# A Nanobody on a Helical Face of SirA

A tyrosine on one of the target's helices stands at the centre of this interface, and loops of the binder meet around it. Its ring can stack against greasy or aromatic side chains, while its hydroxyl can still hydrogen-bond. The target is SirA, the sporulation inhibitor of replication protein from Bacillaceae, and the binder is a nanobody, a single antibody domain that grips mainly through three loops. Both the structures and the binding outcomes here are computed from models of the complex; nothing has been measured.

Target sequence: MYEYSIYRIREEIANHYYHKSDILYRFLKEYESNKELLYLHGQFLYITNKFTQKIIELYLNKFLSKKISYKIEQSKIKIFNEKKSITLHINKNCINFRCESLHDAEELLFPVLRKFDPLLFVIGKKHINYGWISPITRLSNEQGNLVLYSSR

Starting nanobody sequence: QVQLQESGGGLVQAGGSLRLSCAASGHTFSDNAMGWFRQAPGKEREFVGAIQVFIGFTSYADSVKDRFTISRDNAKNTVYLEMNNLKPEDTAVYYCAAAETLSIIRLRPSELDYWGQGTQVTVSS

Predicted complex (target, then binder):
Amino acid sequence: MYEYSIYRIREEIANHYYHKSDILYRFLKEYESNKELLYLHGQFLYITNKFTQKIIELYLNKFLSKKISYKIEQSKIKIFNEKKSITLHINKNCINFRCESLHDAEELLFPVLRKFDPLLFVIGKKHINYGWISPITRLSNEQGNLVLYSSR
Amino acid sequence: QVQLQESGGGLVQAGGSLRLSCAASGHTFSDNAMGWFRQAPGKEREFVGAIQVFIGFTSYADSVKDRFTISRDNAKNTVYLEMNNLKPEDTAVYYCAAAETLSIIRLRPSELDYWGQGTQVTVSS
Repeated sequence: MYEYSIYRIREEIANHYYHKSDILYRFLKEYESNKELLYLHGQFLYITNKFTQKIIELYLNKFLSKKISYKIEQSKIKIFNEKKSITLHINKNCINFRCESLHDAEELLFPVLRKFDPLLFVIGKKHINYGWISPITRLSNEQGNLVLYSSR
Repeated sequence: QVQLQESGGGLVQAGGSLRLSCAASGHTFSDNAMGWFRQAPGKEREFVGAIQVFIGFTSYADSVKDRFTISRDNAKNTVYLEMNNLKPEDTAVYYCAAAETLSIIRLRPSELDYWGQGTQVTVSS
């Protein structure tokens, strides 16, 4: 199982750093490790938008595939089909989730999240895997098992 | 990758003002946090202030807060340190430094990737 965090990035910041995702990644990792530092917290609040769990729930209800089910227990949401499941934890600053692979997230979760906000940035918790959930505008081909855009 | 050149140092009387410049070349200016550091004889290099060039966030050491201002001119790839109400204890070599980061780094010189050569500021009583 792999753990990921999803951040909602303000449009001006996303447009500037889309192809410089390593810079954004390093900042978010530094923030995750140093939440008590006021300078980092102030910068984090400037570059991100908040999540509202009720809005995420509305998007799940409206846009989730008929073959995919979900259950809500306060801030915890389980999304599943016959073969696979993903558990999300939603707070105002990020969404945390666990999955066996990002291909499961792409099947169960990411299509709905793209309709909610295409400027979501995903980072791995204990391994280096990060990138954008959506393309912005390009004619590039995706490589192999990569799920995230402008990723590493 | 980034080359930094300070200018504007010199001799000034206490209470006076001086503006230092740091011109950056060889890299995308807007990707950097840029900081000012200073070193008096026999002392460690100390943080003065920094700016994140793209988002414009600044921070300052307590000793210079309200007297010093950092600004930028993106057309010239330059940051400025405007120093007002100068005191003899501000006498030092002033260094410009940069790193490709969103965070404003003020804690340690070791966290900066590129350094200028320094410019002398001397404040006479």

Residues are numbered sequentially along each chain, not by an antibody scheme. The central tyrosine is the target's Tyr17. In the starting model, the binder's Phe54 and Leu102 pack against it and Gln52 hydrogen-bonds to it. Nearby, the binder's Asp31 pairs with the target's Lys20, and the backbone of the third loop hydrogen-bonds to the target's Arg26 and Gln43. Each variant below changes the running best, which is the starting design at first.

## The second loop at Tyr17

The first variant makes one replacement, Phe54 to Tyr. Phe54 sits in the binder's second loop, where its ring lies against the target's Glu12, Ile13, His16 and Tyr17. The replacement adds only a hydroxyl. The variant is predicted to bind more weakly, so Phe54 stays. In the model, the new side chain hydrogen-bonds to the backbone of the target's Glu12 and still packs on Ile13 and His16, but it no longer meets Tyr17. The binder's Ser103 also loses its contact with the target's Phe27. A likely reason is that the added polar group does not repay the lost contact between aromatic rings.

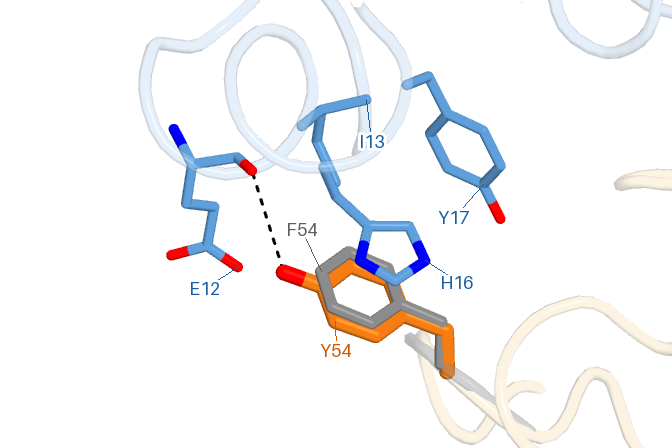
Close-up of Phe54 to Tyr, with the old side chain in gray, the new one in orange and the target's Glu12, Ile13, His16 and Tyr17 in blue. Here and below, any dashes link polar atoms that lie close in one sampled model; the text follows the consensus of the predictions, so the two can differ.

## The middle of the third loop

Next comes Leu102 to Trp. Leu102 reaches into a greasy patch formed by the target's Tyr17, Ile23, Leu24 and Phe27, while its backbone hydrogen-bonds to the target's Gln43. Tryptophan is also hydrophobic, but much larger. This variant is predicted to bind far more weakly, and it is set aside. The model no longer places the binder on this site with any certainty, so there are no new contacts to interpret. The probable cause is size: the patch seems to have room for leucine but not for a double ring.

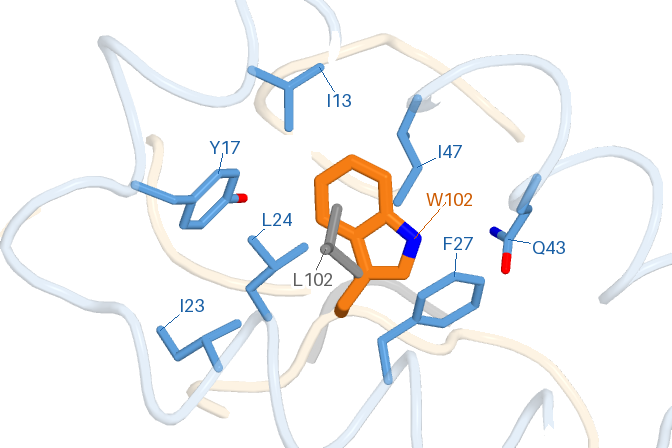
Close-up of Leu102 to Trp, with the target's Ile13, Tyr17, Ile23, Leu24, Phe27, Gln43 and Ile47.

Three positions along, the replacement is Ile105 to Ser. Ile105 has no lasting contact with the target, so a hydrophobic side chain gives way to a small polar one at the margin of the interface. The prediction is tighter binding, and Ser105 joins the running best. Yet the new serine only grazes the target's Glu30, Leu37, Tyr39, Leu40 and Gln43, and Ser103 loses its packing on Phe27. The contacts do not account for the gain.

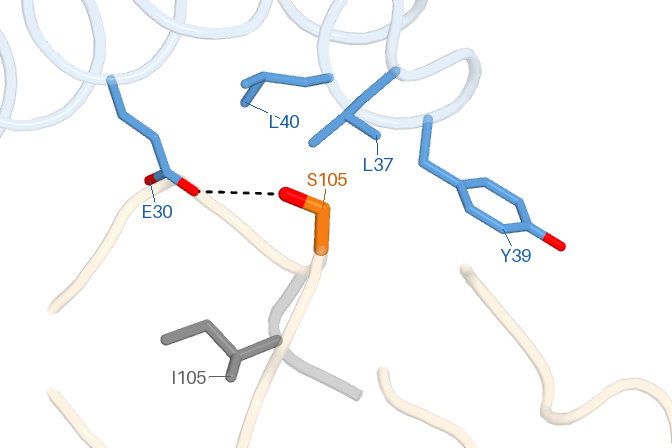
Close-up of Ile105 to Ser, with the target's Glu30, Leu37, Tyr39 and Leu40.

## The second and third loops together

The next variant combines Phe57 to Tyr, Leu102 to Phe and Arg106 to Tyr. In the second loop, Phe57 packs on the target's Gly42, Gln43 and Tyr46. Leu102 fills the greasy patch as before, and Arg106 lies along the target's Leu37. The combination is predicted to bind more weakly than the running best, which stays unchanged. Tyr57 loses Tyr46. Phe102 keeps Tyr17, Phe27 and its backbone hydrogen bond, and adds packing on Gln43 and Ile47, but gives up Ile23 and Leu24. Tyr106 still meets Leu37, while the binder's Phe54 loses Tyr17. Phenylalanine may fit the patch less well than leucine, but with three replacements at once the loss cannot be assigned.

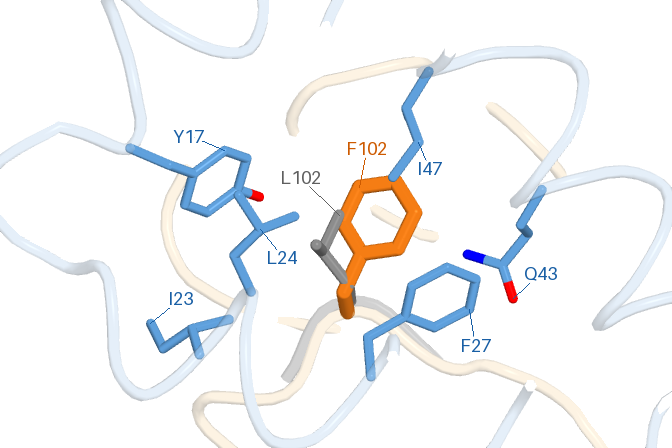
Close-up of Leu102 to Phe, with the target's Tyr17, Ile23, Leu24, Phe27, Gln43 and Ile47.

Four replacements follow together: Phe54 to Leu, Ile55 to Leu, Phe57 to Trp and Ser103 to Gly. Phe54 holds its place against Glu12, Ile13, His16 and Tyr17, Ile55 packs on the target's Tyr46, and Phe57 covers Gly42, Gln43 and Tyr46. Ser103 hydrogen-bonds to the target's Glu30. The predicted binding is far weaker, and none of the four is kept. No reliable placement of the binder emerges, so the share of each change stays unknown. One plausible contribution is the loss of the aromatic ring at position 54, beside Tyr17.

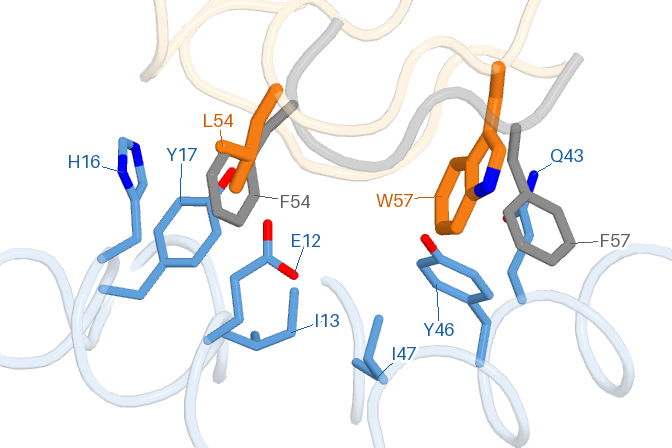
Close-up of Phe54 to Leu and Phe57 to Trp, with the target's Glu12, Ile13, His16, Tyr17, Gln43, Tyr46 and Ile47.

## The start of the third loop

At the start of the third loop, the replacement is Glu100 to Arg, which reverses the charge. Glu100 is held by a hydrogen bond from its backbone to the target's Arg26, and its side chain makes no listed contact. With arginine the design is predicted to bind more tightly, and Arg100 is carried forward. The new side chain forms a salt bridge with the target's Asp22 and packs on Ile23, while the backbone hydrogen bond remains. It also sits close to Arg26, which carries the same charge. Attraction to Asp22 apparently outweighs that repulsion.

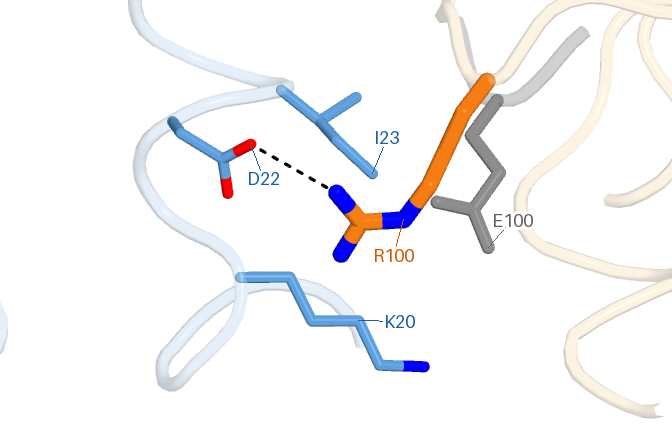
Close-up of Glu100 to Arg, with the target's Lys20, Asp22 and Ile23.

The same position changes again in a variant with Ile55 to Trp, Phe57 to Val and Arg100 to Leu. Ile55 now packs on Gln43 and Tyr46, and Phe57 on Gly42, Gln43 and Tyr46. Arg100 has the contacts just described. This set is predicted to bind far more weakly, so the running best stands. The modelled complex is too uncertain to show what replaces the old contacts. Leucine cannot pair with Asp22, which may contribute, but the two changes in the second loop are just as open to suspicion.

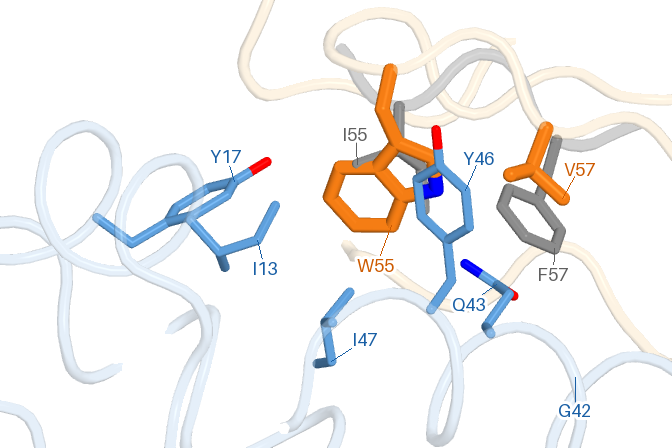
Close-up of Ile55 to Trp and Phe57 to Val, with the target's Ile13, Tyr17, Gly42, Gln43, Tyr46 and Ile47.

## The first and second loops

Here the replacements are Asp31 to Glu, Phe54 to Leu, Phe57 to Asn and Ser59 to Lys. Asp31, in the first loop, forms a salt bridge with the target's Lys20 and packs on Lys20 and Ile23. Phe54 lies against Ile13, His16 and Tyr17, Phe57 against Gly42, Gln43 and Tyr46, and Ser59 against the target's Tyr39. Again the prediction is far weaker binding, and the variant is dropped. The binder has no trustworthy position in the model. Glutamate keeps the negative charge, so that alone does not preserve the predicted interface when the other three residues change too. Which replacement does the damage cannot be told.

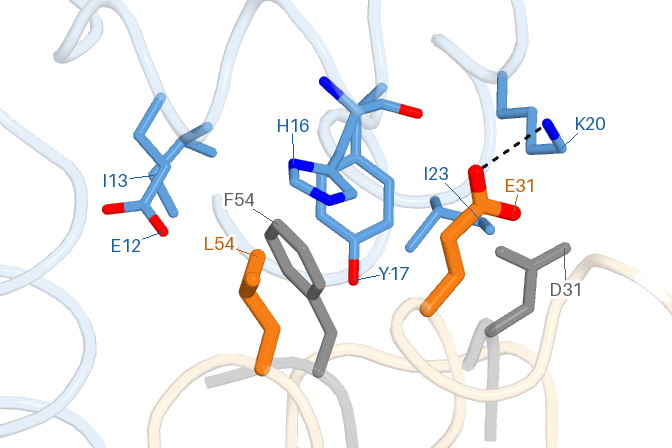
Close-up of Phe54 to Leu and Asp31 to Glu, with the target's Glu12, Ile13, His16, Tyr17, Lys20 and Ile23.

Another combination takes Ser30 to Glu, Gln52 to Ala and Phe57 to Ser. Ser30 lightly touches the target's His16 and Tyr17, Gln52 hydrogen-bonds to Tyr17, and Phe57 packs on Gly42, Gln43 and Tyr46. Together these changes are predicted to make binding tighter, and all three enter the running best. The binder's Glu30 touches His16 and Tyr17 as lightly as serine did, and Ala52 only grazes Gln43. Ser57 hydrogen-bonds to Gln43, and the backbone of the binder's Tyr60 gains a hydrogen bond to Tyr39. In exchange, Ile55 loses Gln43, and Leu102 loses Tyr17 and Ile23. A small polar residue may suit the polar Gln43, though the set does not isolate that effect.

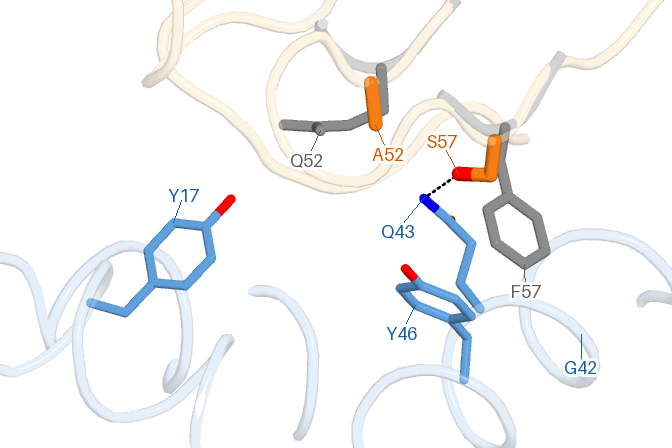
Close-up of Phe57 to Ser and Gln52 to Ala, with the target's Tyr17, Gly42, Gln43 and Tyr46.

## Ile104 and Asp31

A subtle replacement comes next, Ile104 to Leu. Ile104 packs on the target's Tyr39 and Gln43, and its backbone hydrogen-bonds to Gln43. Leucine has the same atoms in a different branching pattern. Even so, the variant is predicted to bind more weakly, and isoleucine is retained. Leu104 keeps both contacts with Gln43 but loses Tyr39. Elsewhere, Ile55 regains Gln43 and Ser105 hydrogen-bonds to the target's Glu30, while Tyr60 loses its backbone hydrogen bond and Arg106 its contact with Leu37. The shape of isoleucine probably suits Tyr39 better.

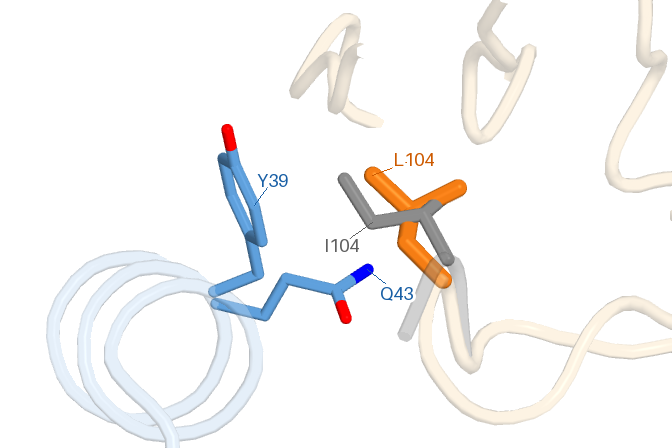
Close-up of Ile104 to Leu, with the target's Tyr39 and Gln43.

Back in the first loop, Asp31 is replaced on its own: Asp31 to Leu. In the running best, Asp31 forms its salt bridge with Lys20, hydrogen-bonds to His16 and packs on Lys20 and Ile23. Without it, binding is predicted to be far weaker, so aspartate stays. The model finds no dependable arrangement for the complex. Leucine is of similar size but has no charge to offer Lys20, which is the likeliest explanation.

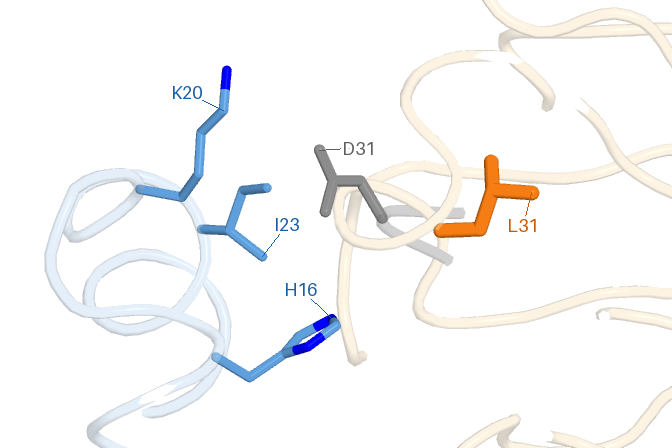
Close-up of Asp31 to Leu, with the target's His16, Lys20 and Ile23.

## The far end of the third loop

Arg106 to Lys exchanges one positively charged residue for another. Arg106 packs on the target's Leu37. Predicted binding is about the same, and the running best keeps its arginine. Lys106 still packs on Leu37 and adds a hydrogen bond to the target's Asn34, and Ile55 regains Gln43. These extra contacts bring no visible benefit, perhaps because both side chains offer the same charge and a similar reach.

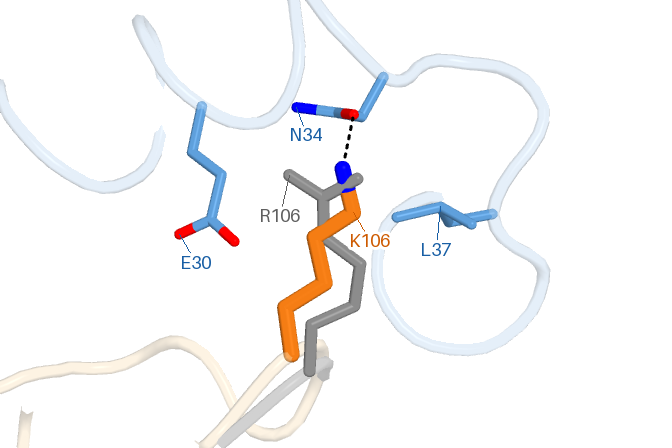
Close-up of Arg106 to Lys, with the target's Glu30, Asn34 and Leu37.

Lysine returns at this position in a group of four: Ala33 to Val, Thr101 to Ser, Arg106 to Lys and Leu107 to Arg. Ala33 and Leu107 have no steady contact with the target, Thr101 brushes Ile23, and Arg106 packs on Leu37. The group is predicted to bind more tightly, and all four replacements are carried forward. Arg107 now packs on Tyr39, and Leu102 regains Tyr17. Val33 still has no steady contact, Ser101 still only brushes Ile23, and Lys106 has let go of Leu37. Ser57 now packs on Gln43 instead of hydrogen-bonding to it, and Asp31 loses its hydrogen bond to His16. Since Arg106 to Lys alone changes little, the gain probably depends on the other replacements or on the combination. Arg107 is a candidate, not a proven cause.

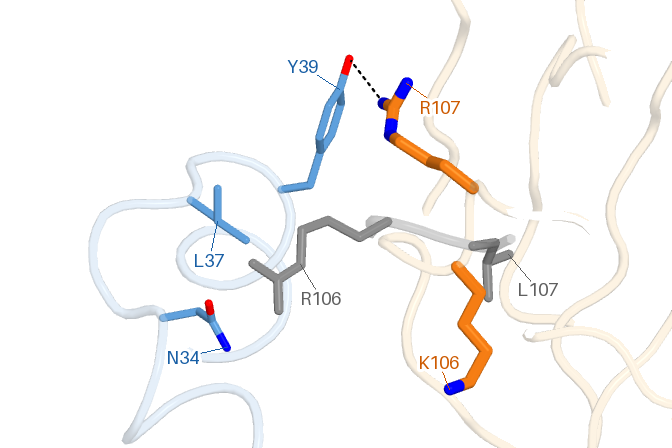
Close-up of Arg106 to Lys and Leu107 to Arg, with the target's Asn34, Leu37 and Tyr39.

Position 105 is revisited with Ser105 to Arg. Ser105 now packs on the target's Leu40. The variant is predicted to bind about as tightly as the running best, which is left as it is. Arg105 forms a salt bridge with the target's Glu30 and packs on Glu30 and Tyr39, but its contact with Leu40 is gone. The new charge pairing may simply offset what is lost.

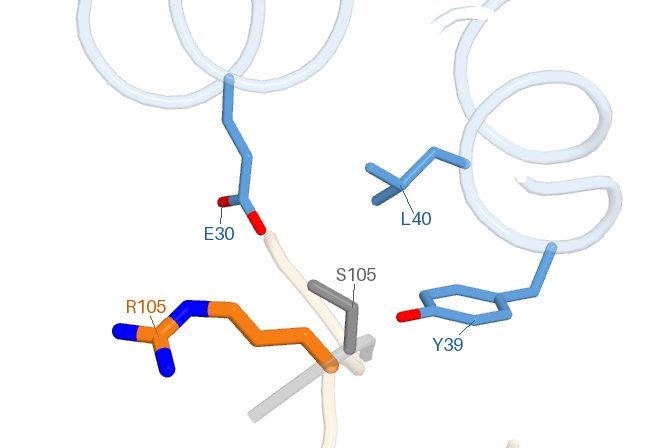
Close-up of Ser105 to Arg, with the target's Glu30, Tyr39 and Leu40.

The same serine is also tried as Ser105 to Ala, which removes its hydroxyl but leaves a small side chain beside Leu40. Predicted binding is again essentially unchanged, and serine remains. Ala105 packs on Leu40 just as serine does, so the hydroxyl seems to contribute little here.

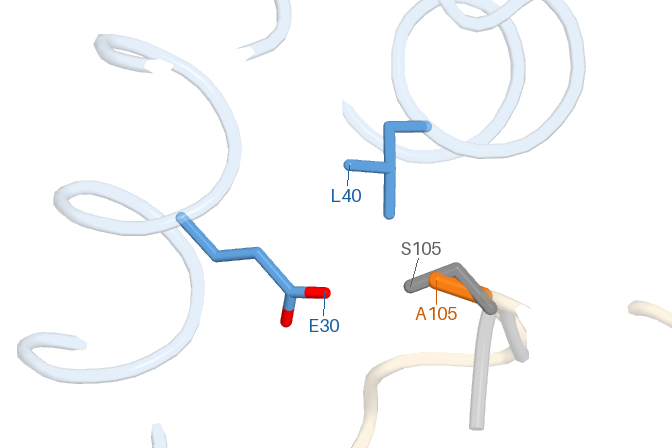
Close-up of Ser105 to Ala, with the target's Glu30 and Leu40.

## The complete interface

The overall best is the design that gained Val33, Ser101, Lys106 and Arg107, on top of the earlier Ser105, Arg100, Glu30, Ala52 and Ser57. It is predicted to bind far more tightly than the starting nanobody, with a confidently modelled interface.

Final nanobody sequence: QVQLQESGGGLVQAGGSLRLSCAASGHTFEDNVMGWFRQAPGKEREFVGAIAVFIGSTSYADSVKDRFTISRDNAKNTVYLEMNNLKPEDTAVYYCAAARSLSISKRRPSELDYWGQGTQVTVSS

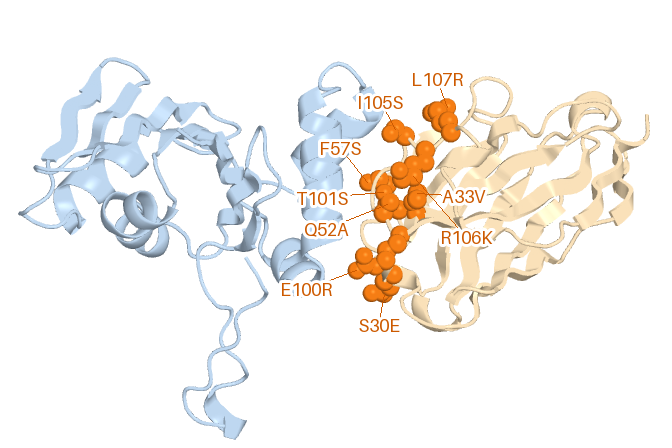
The whole final complex, with the target in pale blue, the binder in pale orange and the side chains that differ from the start as orange spheres.

## What this target wants from a binder

The predictions favor a greasy centre with charges matched around it. At position 102, leucine suits the patch around Tyr17, Ile23 and Phe27. Tryptophan alone is strongly disfavored, and phenylalanine appears only in a weaker combination. At position 54, phenylalanine is preferred beside His16 and Tyr17: tyrosine is worse on its own, and leucine occurs only in combinations that fail badly. Position 104 favors isoleucine over leucine.

Around this centre, the binder needs a negative charge at position 31 to face Lys20. Aspartate serves, leucine does not, and glutamate has not been tested alone. At position 100, arginine is favored over glutamate, probably through Asp22, despite the nearby Arg26.

The margins are more tolerant. Position 105 accepts serine, alanine or arginine about equally, and serine improves on the original isoleucine. Arginine and lysine are interchangeable at 106 when swapped alone. Serine at 57 and arginine at 107 each arrive in a favorable group, so they are promising but unproven individually. The main things to avoid are excess bulk at 102, loss of the ring at 54 and loss of the charge at 31.